# Minibinder variants against a universal stress protein

The target is a universal stress protein from Betaproteobacteria.

Target sequence: MSTYHQILVPVDGSPTSQKALDEAIRLAQLTGARLRLVHVVDELSYVNGFEPAMNYLNEIIPLMREAGEKLLAHERQKALDKGVEVDSVLIVEGPGRICDHVAEQARHVKADLIVVGSHGRRGIGRVLLGSDAEQIVRHAPVPVLVVRGGEAAA

Starting binder sequence: GVSFGGIKLPFLDKDGNPVTPDKYEVIAERIDRPDYTRYLITFRNKKEPDKEIILVKRFDLAGRPILPKNFIVYFDKDGNPVSIIPADLQ

This is the structural model for those sequences.
Amino acid sequence: MSTYHQILVPVDGSPTSQKALDEAIRLAQLTGARLRLVHVVDELSYVNGFEPAMNYLNEIIPLMREAGEKLLAHERQKALDKGVEVDSVLIVEGPGRICDHVAEQARHVKADLIVVGSHGRRGIGRVLLGSDAEQIVRHAPVPVLVVRGGEAAA
Amino acid sequence: GVSFGGIKLPFLDKDGNPVTPDKYEVIAERIDRPDYTRYLITFRNKKEPDKEIILVKRFDLAGRPILPKNFIVYFDKDGNPVSIIPADLQ
Repeated sequence: MSTYHQILVPVDGSPTSQKALDEAIRLAQLTGARLRLVHVVDELSYVNGFEPAMNYLNEIIPLMREAGEKLLAHERQKALDKGVEVDSVLIVEGPGRICDHVAEQARHVKADLIVVGSHGRRGIGRVLLGSDAEQIVRHAPVPVLVVRGGEAAA
Repeated sequence: GVSFGGIKLPFLDKDGNPVTPDKYEVIAERIDRPDYTRYLITFRNKKEPDKEIILVKRFDLAGRPILPKNFIVYFDKDGNPVSIIPADLQ
């Protein structure tokens, strides 16, 4: 009957990411799958492994976390408005790669598909995959659907 | 606070006072891989279980770094998690 039960969707609020979420929502509607949204907030400076400045801890990181939670709330609502079951995780990390979090989350929730956005390019006869998307595809423990962001819609 | 593997992680506010994050279920993990170690603390909101926050610290193992033995988890004034940082680098 259904081939997908749990779809993992990295989101960052970009147009390409939004198109990826739209595609994942359509797949979830067709298959009955649940969605899990993943957003990573990168702590901008990892200060020698010591402690960050108190302004950074008290002001900047909370603002970055709040912005990430608002993004996830908005994106969850898009899925809910279409009748799709959805949850989310906000990951706050120092230096690291988003592909490691995506792979780990896919294992954790037993995702059977990852849907991720990429940058599409024309004019040179090649399509370049963004570095984050490339690393996600390379390290994924499950199939990956790469959704191209349209450049100029005419 | 929580502890795992003999490592204690006190929960503190910006002033160094203990915090009890009542609105969260807290799960602490250490994940070891051949080339890195991660410390993860998952905060699952008790009233909104469809969302989680994970604080992560990663230590690359190339060059045989000295791994911290203690960490502090900082919270803001509203009881929300901010960061996990090493406490024993002096």

All structures and outcomes here are predictions from a structural model, plausible but untested by experiment.

## The binder's pairing strand and its surroundings

What does the binder mutation K51W do to the starting design, our first baseline?

Result: Computed binding goes down. Binder Lys51 lies on the strand that pairs with the target, resting against target Arg76 although both are positive. Tryptophan removes that like charge, but the variant has no reliable predicted placement on the target. The large ring may be hard to accommodate here.

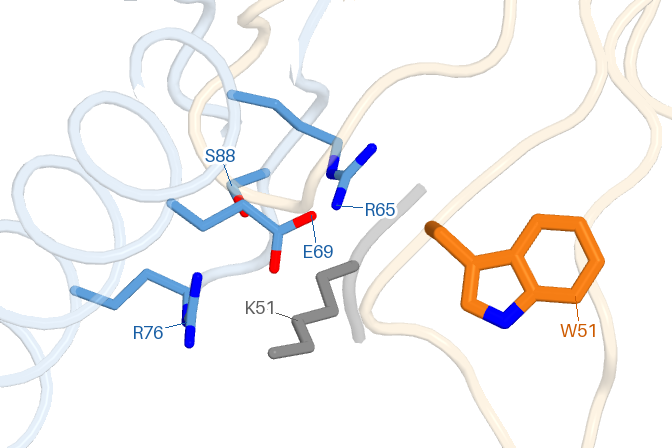
K51W overlaid on the baseline near target Arg65, Glu69, Arg76 and Ser88, with the old side chain gray, the new one orange and target residues blue. Throughout, dashed lines are the polar contacts of just the one model drawn; the text counts only contacts that most of the models share.

How do R38M, P81Y and V82A fare together?

Result: Predicted affinity is lower. In the baseline, binder Arg38 forms a salt bridge with target Glu104, the backbone of binder Pro81 hydrogen-bonds to target Arg65, and binder Val82 nestles against target Leu57, Ile61 and Pro62. The variant removes a charge, replaces a rigid loop residue and shrinks a hydrophobic side chain, and any of these could be responsible.

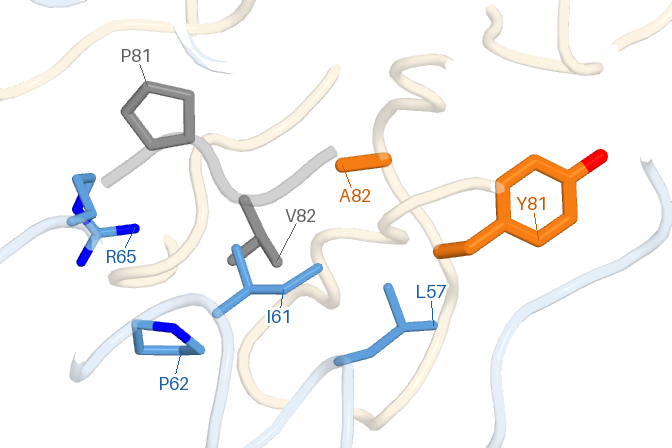
V82A and P81Y overlaid on the baseline beside target Leu57, Ile61, Pro62 and Arg65.

What happens with I54K?

Result: This variant is expected to be a weaker binder. Binder Ile54 pairs its backbone with target Leu90 and Val92 while lying against target Val89 and Ile91. Lysine probably suits this spot poorly because it brings a charge to a hydrophobic surface and lacks the branched shape that favors a strand.

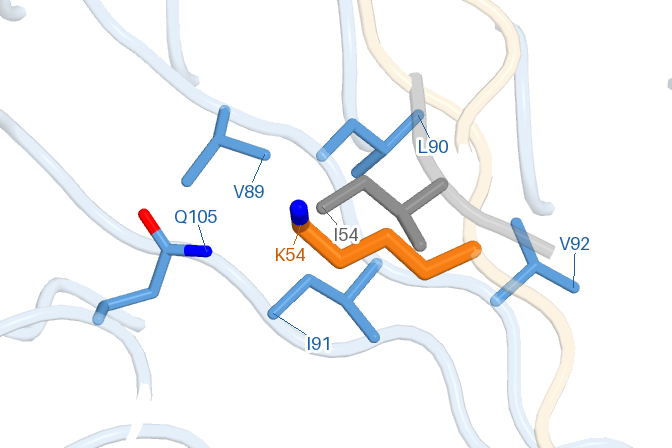
I54K overlaid on the baseline along target Val89, Leu90, Ile91 and Val92.

## The binder's loop and strand lysines

What is the effect of K14S?

Result: Computed binding falls. Binder Lys14 reaches from a loop to touch Asn58 on a target helix. Serine is much shorter and uncharged, but the model cannot place this variant with confidence, so it is unclear whether either difference matters.

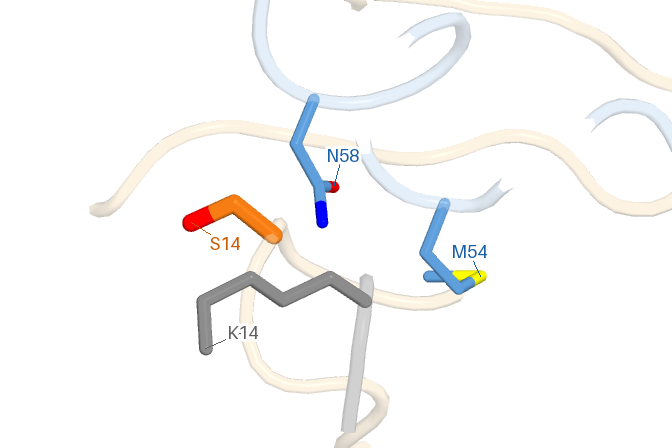
K14S overlaid on the baseline near target Met54 and Asn58.

How does K57F compare with the baseline?

Result: Its predicted affinity is lower. Binder Lys57, on the pairing strand, forms a salt bridge with Glu43 in a target loop. Phenylalanine has no charge to offer that acid, so losing the bridge is a likely cause.

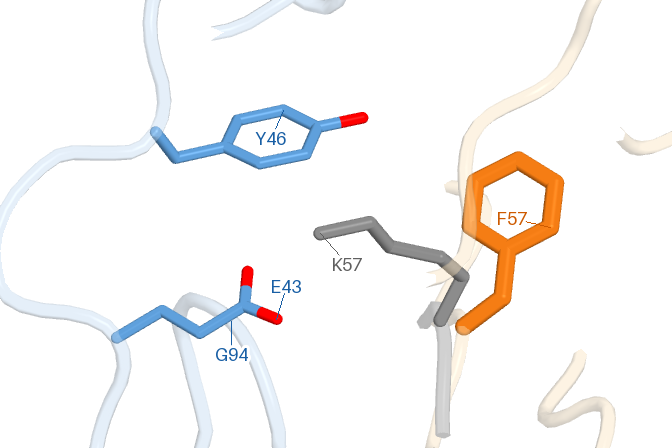
K57F overlaid on the baseline among target Glu43, Tyr46 and Gly94.

What does K14H do?

Result: A weaker binder is expected. Histidine puts a compact, mostly neutral ring in place of the flexible lysine that meets target Asn58. No dependable bound structure emerges, and the old contact alone does not explain the decline.

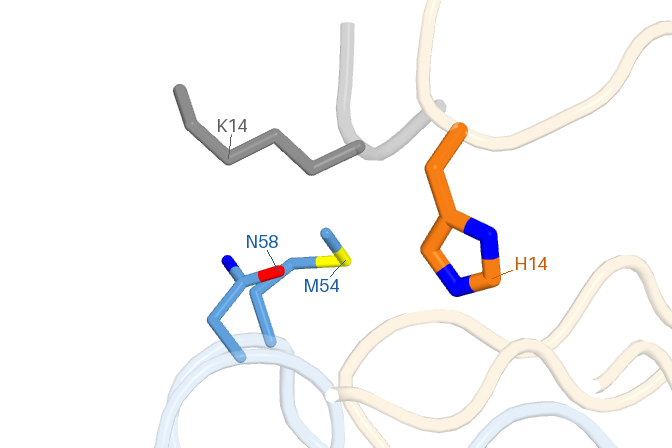
K14H overlaid on the baseline next to target Met54 and Asn58.

## The target's helices and the start of the strand pairing

What follows from combining D50T, P81V and V82L?

Result: Computed binding drops. Binder Asp50, in a loop, forms a salt bridge with target Arg76, which threonine cannot keep. The other mutations alter the binder segment that meets target Arg65 and the hydrophobic patch of Leu57, Ile61 and Pro62. Leucine remains hydrophobic but has a different shape from valine. The separate effects cannot be untangled.

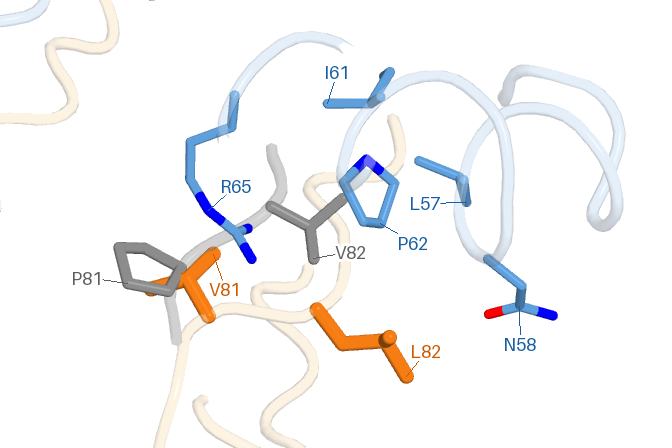
V82L and P81V overlaid on the baseline by target Leu57, Asn58, Ile61, Pro62 and Arg65.

How does a variant with I31W, K51L and Y74F perform?

Result: It is expected to bind more weakly. Binder Ile31 only grazes target Glu104, binder Lys51 adjoins target Arg76, and binder Tyr74 leans on target Leu57. The mutations add bulk, remove a charge and delete a hydroxyl group, respectively. With no trustworthy model of the complex, none can be singled out.

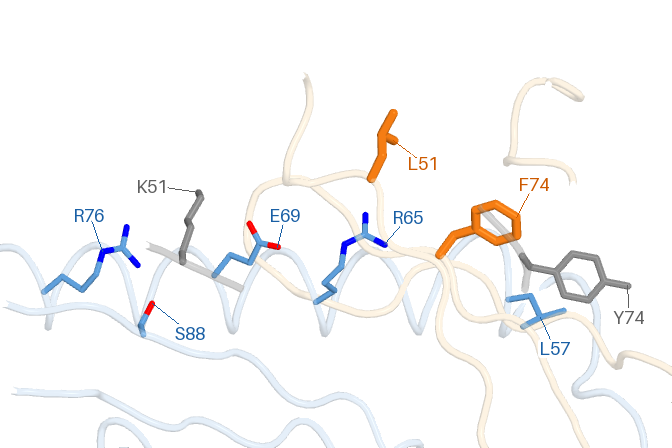
K51L and Y74F overlaid on the baseline near target Leu57, Arg65, Glu69 and Arg76.

What about I53F, F59E and L89N?

Result: Predicted affinity is lower. Binder Ile53 just brushes target Arg65, Glu69 and Leu90, while binder Phe59 and Leu89 make no consistent target contact. The contacts therefore explain little. A bulky ring or a new charge on the pairing strand might disturb the binder's own packing.

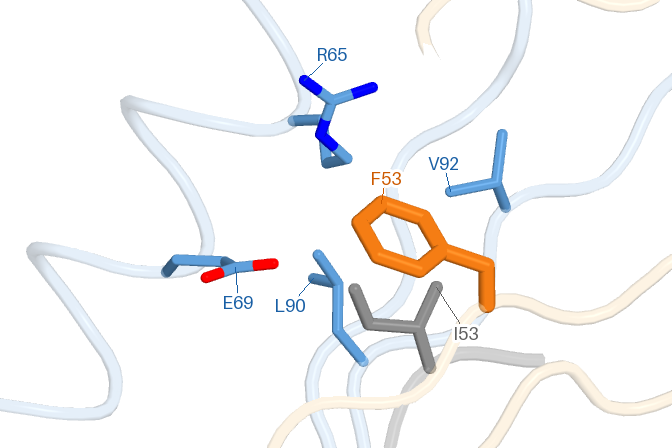
I53F overlaid on the baseline among target Arg65, Glu69, Leu90 and Val92.

What is the effect of D50W?

Result: Computed binding goes up, and this variant becomes the baseline. Binder Trp50 gives up the aspartate's salt bridge with target Arg76 and lies against that arginine instead. It retains the contact with target Asp87 and the backbone hydrogen bond to target Ser88. A broad aromatic face against arginine may be worth more than a surface salt bridge, which must compete with water.

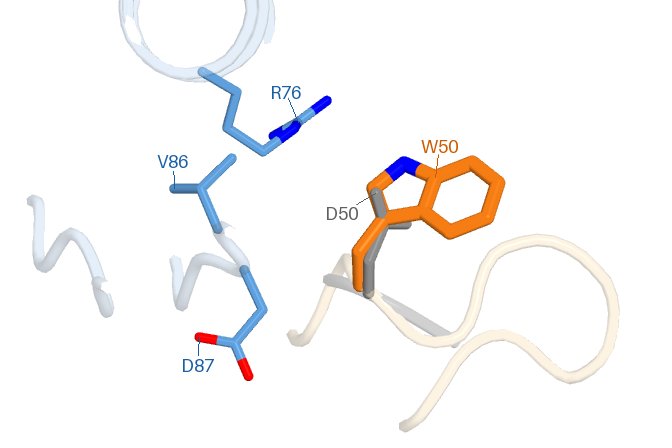
D50W beside target Arg76, Val86 and Asp87.

## The strand edge and the surrounding charges

With Trp50 in place, what do K51D, I53F and I85W do?

Result: Predicted affinity is far lower. All three original residues touch the target only lightly: binder Lys51 at target Arg76 and Ser88, binder Ile53 at target Arg65, Glu69 and Leu90, and binder Ile85 at target Leu57. Light contact need not mean spare room for larger rings, and aspartate is generally a poor strand former. Either could contribute, but the new contacts are unknown.

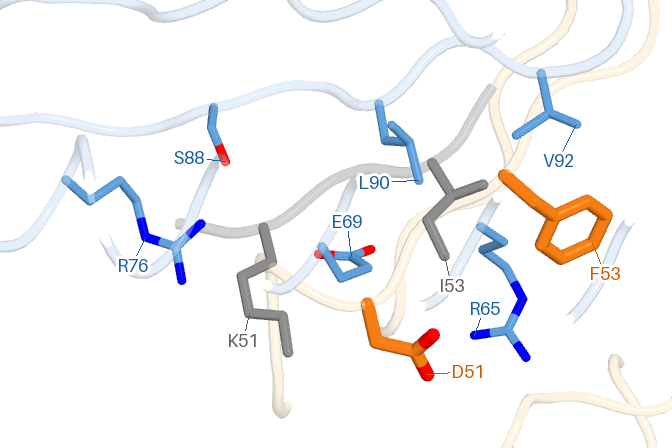
I53F and K51D overlaid on the baseline near target Arg65, Glu69, Arg76, Ser88 and Leu90.

How do I53A, V56A and V82L fare?

Result: Computed binding goes down sharply. Binder Val56 pairs its backbone with target Val92 and sits against target Glu93 and His101. Alanines at binder positions 53 and 56 strip branched side chains from the pairing strand, while Leu82 changes the shape offered to the target's hydrophobic patch. A less stable strand and a poorer fit are both possible.

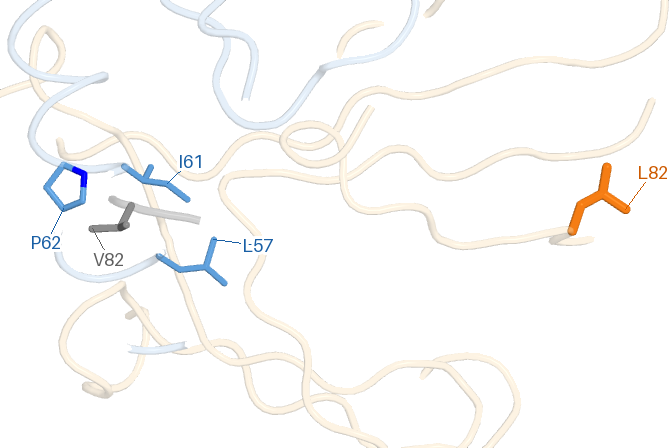
V82L overlaid on the baseline against target Leu57, Ile61 and Pro62.

What happens when E52R, L55M and D76N are combined?

Result: A much weaker binder is expected. Binder Glu52 and Asp76 form salt bridges with target Arg36 and Arg65, respectively, and binder Leu55 touches target Val92. Reversing one acid's charge and neutralizing the other plausibly leaves those arginines without partners, although the methionine may also play a part.

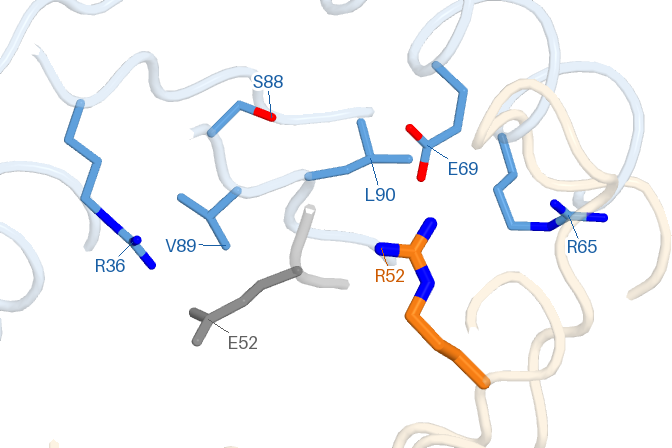
E52R overlaid on the baseline near target Arg36, Ser88, Val89 and Leu90.

How does the set R33V, R38E and E52V compare?

Result: Its predicted affinity is much lower. In this baseline, binder Arg33 and Arg38 both pair with target Glu104, and Arg38 also hydrogen-bonds to target His101. Glutamate at binder position 38 would face an acidic surface, and valine at 52 cannot keep the bridge to target Arg36. Poorer charge matching is a reasonable inference for the set as a whole.

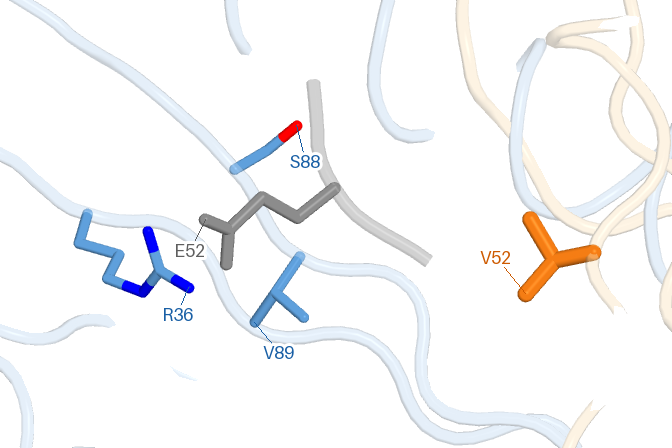
E52V overlaid on the baseline beside target Arg36, Ser88 and Val89.

What do K14Q, Y74L and D76E do together?

Result: Computed binding falls steeply. Binder Lys14 touches target Asn58, and binder Tyr74 rests on target Met54 in this baseline. Binder Asp76 bridges to target Arg65 while lying close to target Glu66. A longer acid might upset that balance of attraction and repulsion, and leucine lacks tyrosine's flat ring, but the predicted complex is too uncertain to settle the cause.

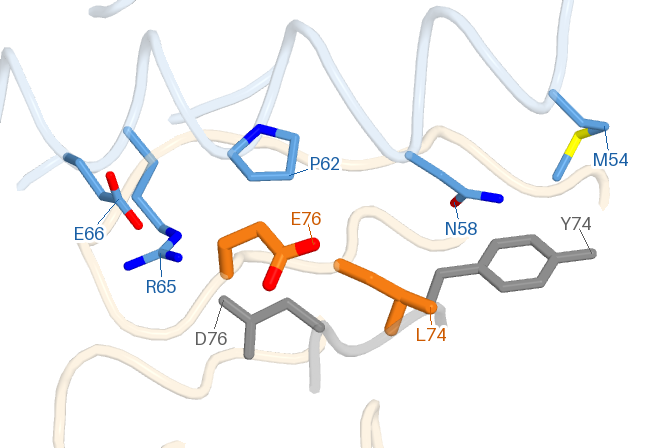
Y74L and D76E overlaid on the baseline among target Met54, Asn58, Pro62, Arg65 and Glu66.

What comes of R33H, R38L and I84V?

Result: The variant is expected to be a far weaker binder. It replaces both binder arginines that pair with target Glu104, while binder Ile84 has no lasting target contact to lose. Reduced positive charge opposite this target helix may be the cause, though no mutation is tested alone.

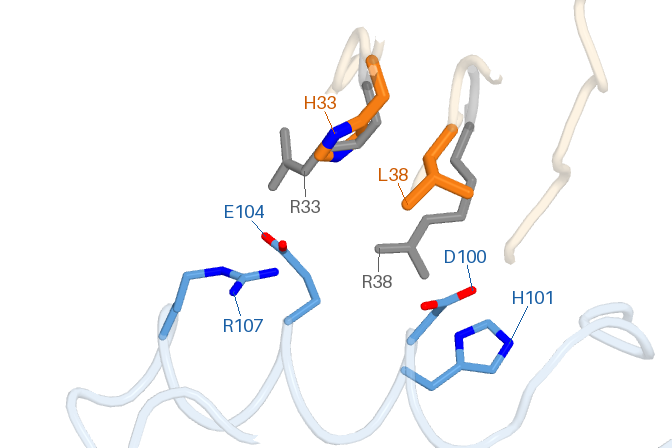
R38L and R33H overlaid on the baseline facing target Asp100, His101, Glu104 and Arg107.

How do K14A, R33K and V56S fare together?

Result: Predicted affinity is far higher, and all three mutations join Trp50 in the baseline. Binder Ser56 keeps the backbone pairing with target Val92, extends it to target Gly94 and hydrogen-bonds to target Glu93. Binder Ala14 now only skims target Asn58. Binder Lys33 makes no regular target contact, losing both the salt bridge to target Glu104 and the proximity to positive target Arg107.

Meanwhile, the unchanged binder Arg38 gains salt bridges with target Glu93 and Asp100 and settles against target His101. A small polar residue at binder position 56 may allow closer strand pairing and make room for Arg38, but the credit belongs to the three mutations together.

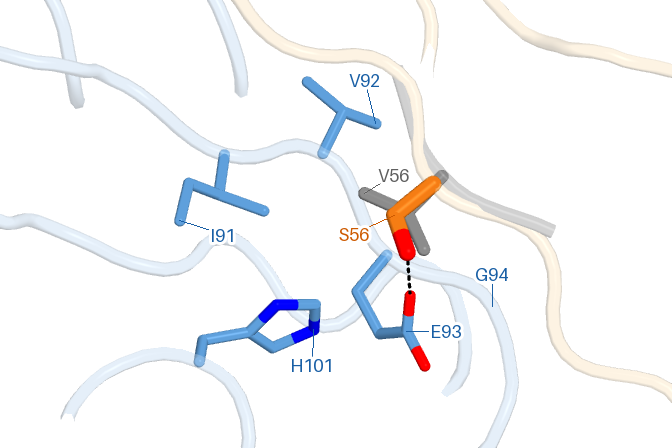
V56S with target Ile91, Val92, Glu93, Gly94 and His101.

## The target's hydrophobic helical patch

What does V82F do?

Result: Computed binding goes down, so the baseline keeps valine. Binder Phe82 touches target Leu57, Ile61 and Pro62, just as Val82 does, so the contacts do not explain the difference. The patch may simply fit a compact side chain better.

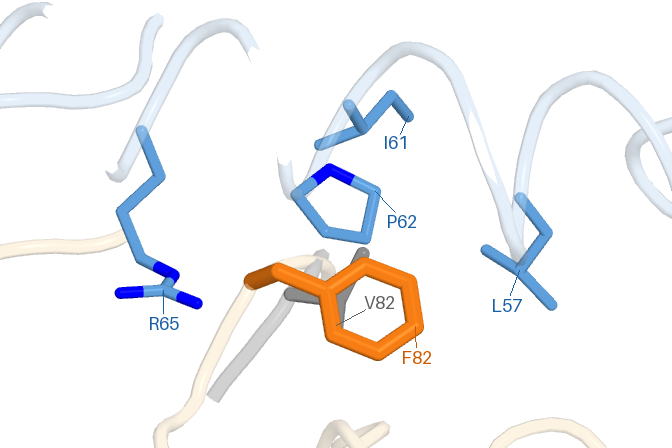
V82F beside target Leu57, Ile61, Pro62 and Arg65.

## The whole interface

The best design carries K14A, R33K, D50W and V56S, and its predicted affinity is far higher than that of the starting design.

Its sequence: GVSFGGIKLPFLDADGNPVTPDKYEVIAERIDKPDYTRYLITFRNKKEPWKEIILSKRFDLAGRPILPKNFIVYFDKDGNPVSIIPADLQ

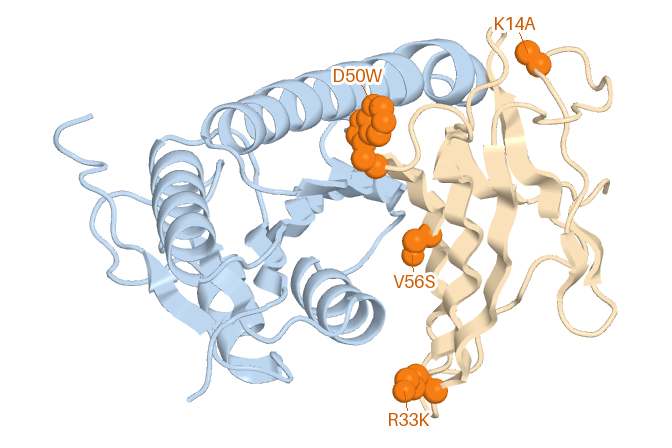
The final complex, with the target pale blue, the binder pale orange and side chains that differ from the start as orange spheres.

The predictions favor a binder that pairs its backbone with the target from Ser88 to Gly94, using binder positions 50, 52, 54 and 56. Along this stretch, they favor tryptophan at 50 against target Arg76 and a branched hydrophobic residue at 54 against target Val89 and Ile91. Combined mutations also suggest an acid at 52 for target Arg36 and a small hydrogen-bonding residue at 56 for target Glu93.

Matching charges surround the strand in the best model. Binder Arg38 meets target Glu93 and Asp100, binder Arg58 meets target Asp100, binder Lys57 meets target Glu43, and binder Asp76 meets target Arg65. Binder Tyr74, Val82 and Ile85 cover the hydrophobic patch around target Leu57.

The predictions argue against lysine at binder position 54 and large aromatic residues at 51, 57 or 82. Serine or histidine at 14 is also disfavored, for unclear reasons, since the best design has alanine there. Less directly, they warn against removing or reversing the binder's charges at 38, 52 and 76.